Designing an antibody Fv against a Leptospira DUF167 domain-containing protein

How does an antibody grip a surface that water already suits so well? This site on a DUF167 domain-containing protein from Leptospira mixes lysines, carboxylates and exposed loop backbone with a few hydrophobic side chains. Every polar group that a binder buries gives up water and needs a suitable partner in return.

Target sequence: MKISIKVKANQKVQGLTFTSETECIAKLKSLPIKGKANQELVGLLAEHFGVTKKDIQIISGQLSNLKTVEILNLD

Starting design: VH: QVQLVQSGAEVKKPGASVKVSCKASGYTFTSRYIHWVRQAPGQGLEWMGWIDTGDGDTNYAQKVQGRVTMTADTSTSTAYMDLRSLRSDDTAVYYCARGFRRYGRNVWGQGTTVTVSS VL: DIVMTQTPLSLSVTPGQPASISCKSSQSLLYSNGNTYLYWYLQKPGQPPQLLIYEVSIRDSGVPDRFSGSGSGTDFTLKISRVEAEDVGIYYCMQATQSPYTFGQGTKVEIK

Predicted structure:
């Protein structure tokens, strides 16, 4: 399954808001420093979907606040 | 079918360590967290933590932080919980479980009784 | 930590009669994604816990429809419309909204 995500970094409250089945706004506590926000995002999505982090793949927008993420092994 | 099968009962003295195994079958082991939950005799359930079996990352309950190590062996599809510096109040049935969130079936191991007595 | 408080801690029920268990959390279980990660488990004598209800009100596969869950925010209820002999055991609510995941104290349901 592929999800479009808009990331808002440096927030006081962490959370995911799904605006549709495949569209999400992700509020992250991390500063918008490369790798750190992406690591937080992957962990947050893994917990939401109940899969391990290896099954959360950012397939585009690694350096952007607009990302496409693929979720693998959703039985 | 998804199964979690745990190692057998253990009797330990205070100060020792115990390592409980949890062998998974019927699914892709590295795709699901394994949680550990314990239950003291006549008591309720206590969550101990989880392991991401894909990368080995862990999250421990503060009450056991510093005494517990959770690991996963992907070659055998087996999770381990190692509890050190055992005390009498660590006497409990220890469960491994998966599927506490949205996707995947919730499955528990049969439990492993650990008795800590001098 | 989120404290989960169940009432009552024990129920003795005549077969065929309803039962109701309350679970209150010390803070809202509503996650920012609109989900509420509140779960109900039954632990039958000598068995591991088994999931009954996930996300407040959704029955797990194979769970009879006499079990229903409701609630929001901090207040949640499990109802059994007609208690049967197989329903005996200890019922736990559990939250998975934030780590550490926490359980209620349990409610023992017996047949009188």

Binder residues carry H: for the heavy chain or L: for the light chain, and target residues have no prefix. Numbering runs sequentially along each chain, without an antibody scheme. All structures and binding outcomes here are computed, and none comes from an experiment.

In the starting model, H:T30, H:S31, H:R32 and H:Y33 of CDR-H1 lie against the V51 to D55 loop and N73. In CDR-H2, H:D52, H:D55 and H:D57 form salt bridges with K53. CDR-H3 reaches E47, F49, G50 and L74, while CDR-L1 meets L16, T17 and H48. This is our first working design, and each step is compared with the working design of the moment.

Step 1. What happens if we combine H:R32H and H:Y33L in CDR-H1 with H:R101Y in CDR-H3? Result: by the model, the variant is less likely to bind, and it is set aside. Originally, H:R32 hydrogen bonds to the N73 backbone, H:Y33 rests against V51 and T52, and H:R101 bonds to the E47 backbone while touching G50. The variant cannot be placed reliably, and no single mutation can be blamed.

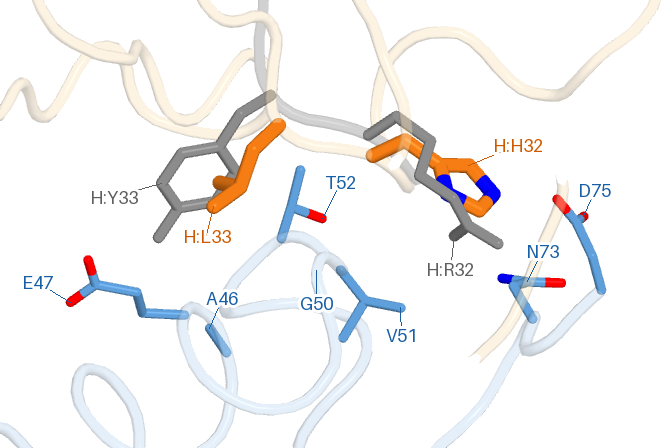
H:R32H and H:Y33L near V51, T52 and N73, with old side chains in gray, new ones in orange and target residues in blue. In every panel, a dashed line is a polar contact in that particular model; only those that persist from model to model count as bonds in the text.

Step 2. What does reversing a charge with H:R32E do? Result: predicted binding becomes less likely, so arginine stays. No dependable pose emerges, but a glutamate side chain cannot donate arginine's hydrogen bond to the N73 backbone, and nearby D75 may repel it.

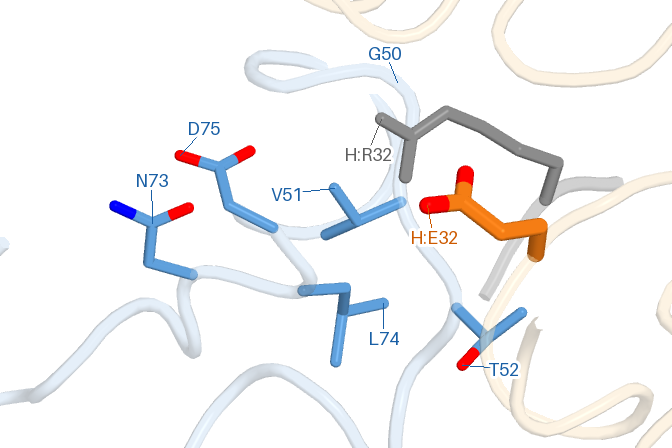
H:R32E beside N73, L74 and D75.

Step 3. How does the small, neutral serine of H:D55S fare in CDR-H2? Result: the model finds it less likely to bind, and it is dropped. Aspartate pairs with the positive charge of K53, which serine cannot balance. That is a plausible cost, although the variant's own contacts are uncertain.

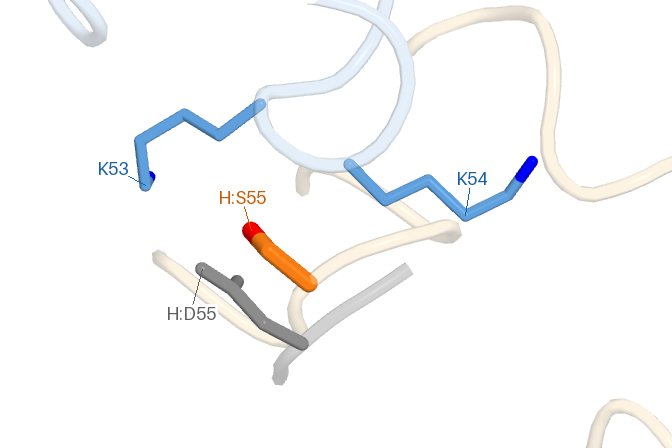
H:D55S near K53 and K54, with the variant superimposed on the earlier design's pose.

Step 4. And a hydrophobic side chain there, H:D55L? Result: this variant is also less likely to bind in the prediction, and is not kept. Its placement is unresolved. Leucine branches much as aspartate does, but offers nothing to replace the salt bridge with K53.

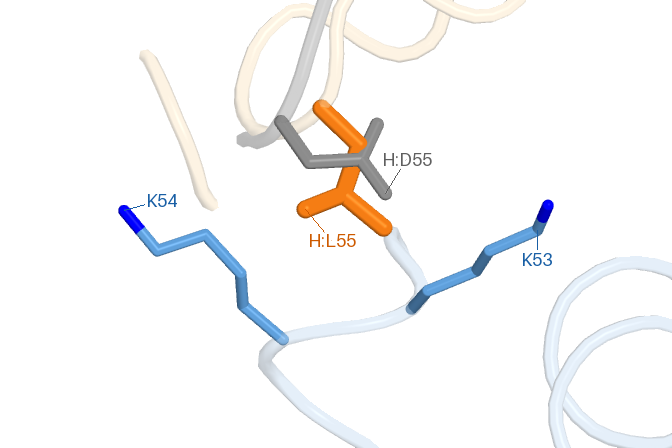
H:D55L alongside K53 and K54.

Step 5. What if we keep the charge and lengthen the side chain, with H:D55E? Result: the model again makes binding less likely, and aspartate remains. There is no trustworthy pose to inspect. Taken together, the three substitutions suggest that pairing with K53 from here depends on reach as well as charge.

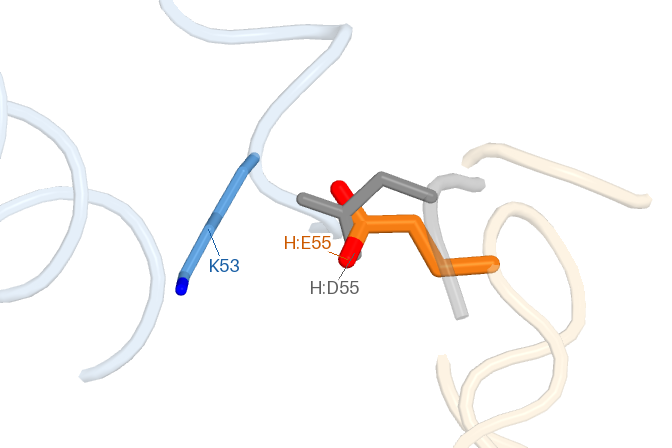
H:D55E next to K53.

Step 6. What follows from H:Y33I, H:D52N and H:G104E, one in each heavy-chain CDR? Result: the combination is predicted less likely to bind and is discarded. It removes the ring lying on V51 and T52, neutralizes a partner of K53, and adds an acid where glycine has no stable contact. Without a reliable pose or separate tests on this design, we cannot divide the blame.

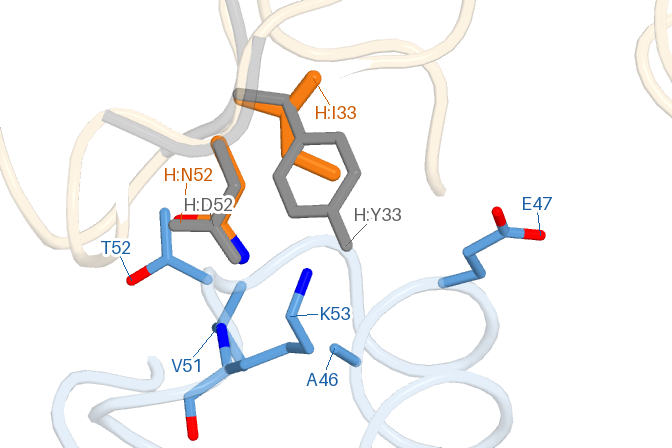
H:Y33I and H:D52N near V51, T52 and K53, with the variant overlaid on the earlier design's pose.

Step 7. Suppose a CDR-H2 glycine gains a side chain through H:G54D: what do you expect? Result: the variant is more likely to bind, by the model, and becomes the working design. Glycine only grazes T52 and K54, whereas aspartate packs against K54, though without a salt bridge. H:R101 also gains contact with H48 and F49, while H:T30 loses its hydrogen bond to K54. The added packing plausibly outweighs that loss.

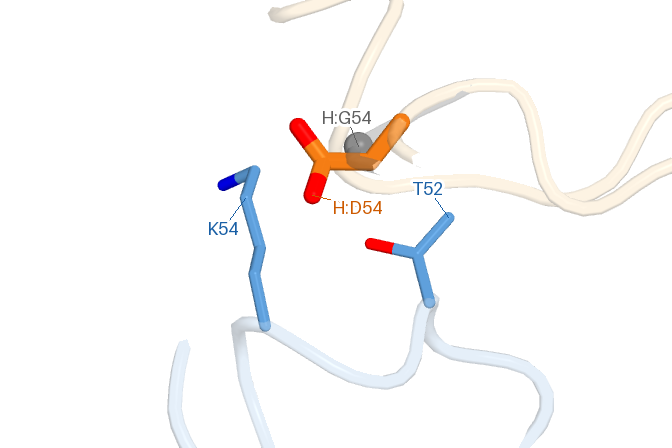
H:G54D with T52 and K54.

Step 8. Does removing a hydroxyl with H:Y33F matter? Result: the predicted chance of binding is about the same, and tyrosine stays. Phenylalanine still covers V51 and T52 and adds A46 and E47, while H:S31 loses its hydrogen bond to N73. The hydroxyl appears dispensable when the ring remains.

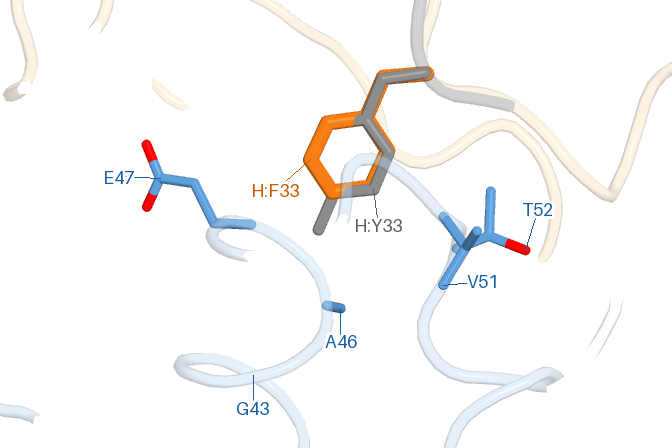
H:Y33F among A46, E47, V51 and T52.

Step 9. What about an aromatic ring next door, H:R32Y? Result: the model rates this far less likely to bind, so it is rejected. The variant has no settled pose. With glutamate also disfavored, we may infer that arginine's long, positive hydrogen bond donor suits the N73 backbone and its acidic surroundings.

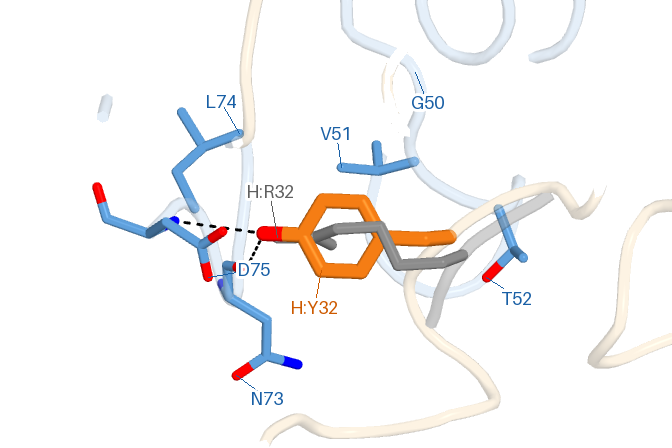
H:R32Y near V51, N73 and D75.

Step 10. How do H:G104S, L:N33K and L:T97S act together? Result: computed binding becomes more likely, and all three enter the working design. Where glycine merely brushes L74 and D75, H:S104 hydrogen bonds to the G50 backbone. L:N33, by now packed against F18, gives way to a lysine that skims L16, and neither L:T97 nor L:S97 holds a lasting contact. Meanwhile D75 gains salt bridges with H:R32 and H:R98 and a backbone-to-backbone hydrogen bond with H:Y103, although H:T30 stops packing against K54. The new polar network may explain the gain, but no mutation is isolated as its cause.

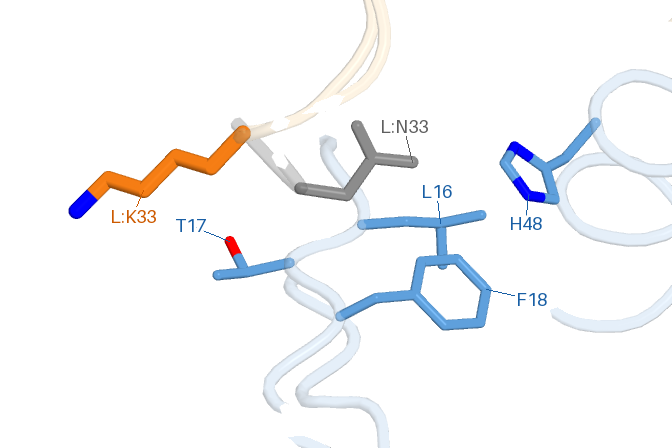
L:N33K near L16, T17, F18 and H48.

Step 11. What does H:D52N, an amide for an acid, do alone? Result: it leaves the design less likely to bind in the model, and is not adopted. Aspartate packs against T52 and pairs with K53, while asparagine hardly reaches T52. H:D55 and H:D57 lose their salt bridges to K53 too, suggesting that H:D52 helps organize the whole acidic cluster.

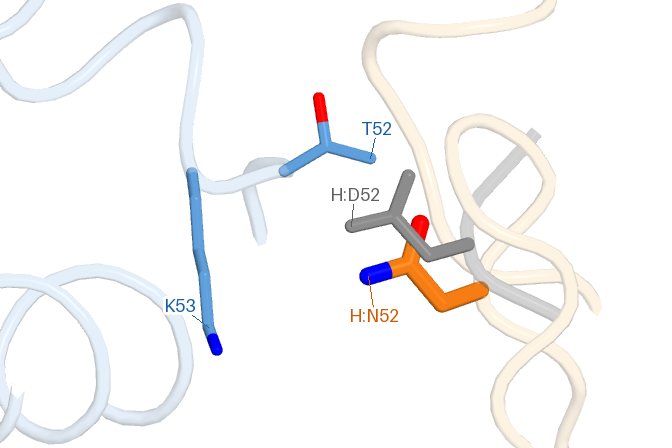
H:D52N beside T52 and K53.

Step 12. Where do H:Y103T, H:S104E and L:Y31R take us? Result: to a variant predicted far less likely to bind, so the working design stands. H:T103 touches G50 but gives up tyrosine's packing with F49 and L74 and its backbone bond to D75. H:E104 loses serine's bond to G50, and H:R101 no longer packs against H48, F49 or G50. The light chain offers little in exchange: L:R31 grazes V13 and Q14, where tyrosine has no persistent contact, and the L:K33 backbone bonds to T17. Disruption of CDR-H3 is the likely cause, though the mutations cannot be separated.

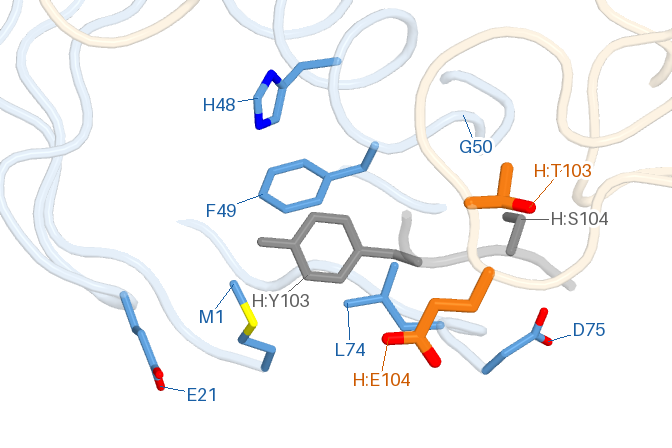
H:Y103T and H:S104E with F49, G50, L74 and D75.

Step 13. What comes of exchanging an acid for a ring in H:D54Y? Result: the model judges the variant more likely to bind, and it is our new working design. Aspartate packs only against K54, whereas tyrosine spans T52, K53 and K54. Lysines have long hydrocarbon stems, which probably give the ring a good surface. Elsewhere, H:Y33 gains A46 and H:W50 hydrogen bonds to E47. H:D52 loses its salt bridge to K53, so that particular pairing seems not to be essential.

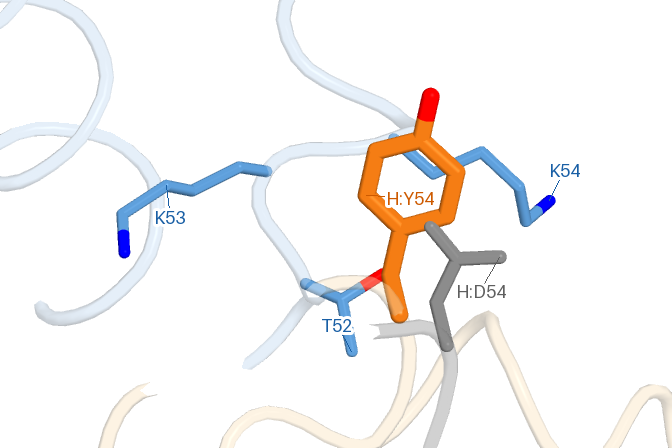
H:D54Y against T52, K53 and K54.

Step 14. Does the extra methyl group of H:S31T change anything? Result: binding is about as likely as before, by the model, and serine is retained. The backbone bond with T52 survives, but hydrogen bonds to K54, D55 and N73 give way to packing against D55. H:T30 gains a bond to K54 as H:S104 loses its bond to G50. The contacts do not readily explain the even outcome.

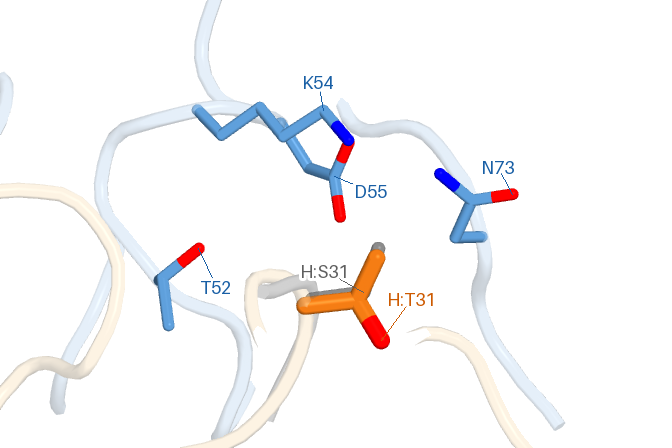
H:S31T with T52, K54, D55 and N73.

Step 15. How does a positive charge in CDR-H3, H:Y103R, compare? Result: the modelled likelihood of binding is essentially unchanged, and tyrosine stays. Arginine keeps the L74 packing and the backbone bond with D75, loses M1 and F49, and adds a side-chain hydrogen bond to the D75 backbone. The polar gain may offset the lost packing.

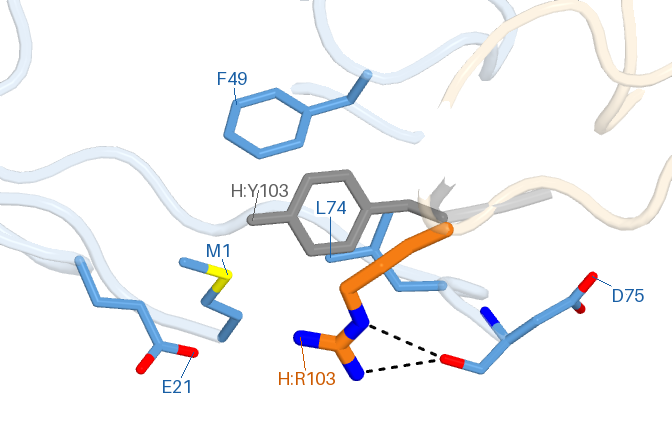
H:Y103R near M1, F49, L74 and D75.

Step 16. What is the joint effect of H:Y33L, H:T53P and H:Y54D? Result: the variant is far less likely to bind in the prediction, and none of the three is carried forward. H:L33 only brushes the loop, where tyrosine packs against A46, V51 and T52. H:P53, like threonine, scarcely meets T52, and H:D54 retreats to K54 alone. Salt bridges from H:D52 to K53 and from H:R102 to E21 appear, yet do not compensate. Lost aromatic packing is a reasonable explanation, consistent with step 13, but proline may also strain the loop.

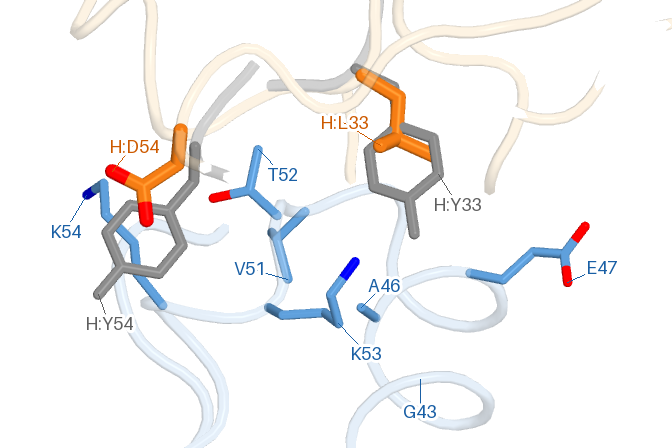
H:Y33L and H:Y54D with A46, V51, T52, K53 and K54.

The best design overall is the one from step 13, which the model finds far more likely to bind than the start. Its net mutations are H:G54Y, H:G104S, L:N33K and L:T97S.

Final design: VH: QVQLVQSGAEVKKPGASVKVSCKASGYTFTSRYIHWVRQAPGQGLEWMGWIDTYDGDTNYAQKVQGRVTMTADTSTSTAYMDLRSLRSDDTAVYYCARGFRRYSRNVWGQGTTVTVSS VL: DIVMTQTPLSLSVTPGQPASISCKSSQSLLYSKGNTYLYWYLQKPGQPPQLLIYEVSIRDSGVPDRFSGSGSGTDFTLKISRVEAEDVGIYYCMQASQSPYTFGQGTKVEIK

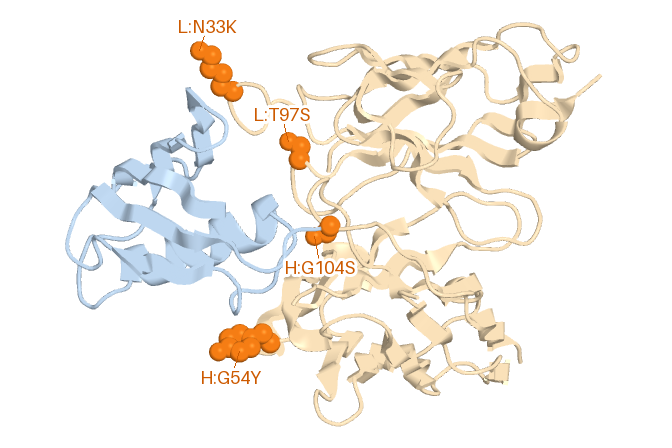
The whole final complex, with the target in pale blue, the binder in pale orange and side chains that differ from the start as orange spheres.

So what does this target want from a binder? Around the V51 to D55 loop, the predictions favor aromatic packing beside short acids: tyrosine or phenylalanine at H:33, tyrosine at H:54, and aspartates at H:52 and H:55, joined at K53 by the untested H:D57. Either serine or threonine at H:31 preserves the backbone bond to T52.

Near N73 to D75, they favor arginine at H:32, which shares D75 with H:R98, and a large side chain at H:103, tyrosine or arginine, that reaches L74. H:R101 and H:S104 engage the stretch from E47 to G50, although neither is tested alone. H:W50 and L:Y101 add hydrogen bonds to E47, as L:Y37 does to H48.

The predictions argue against glutamate or tyrosine at H:32, neutralizing H:D52, and changing the charge or length of H:D55. Aliphatic residues at H:33, threonine at H:103 and glutamate at H:104 also deserve caution, though they appear only in combinations. Above all, the favored designs cover the lysine-bearing loop with rings while still giving K53 and D75 their charged partners.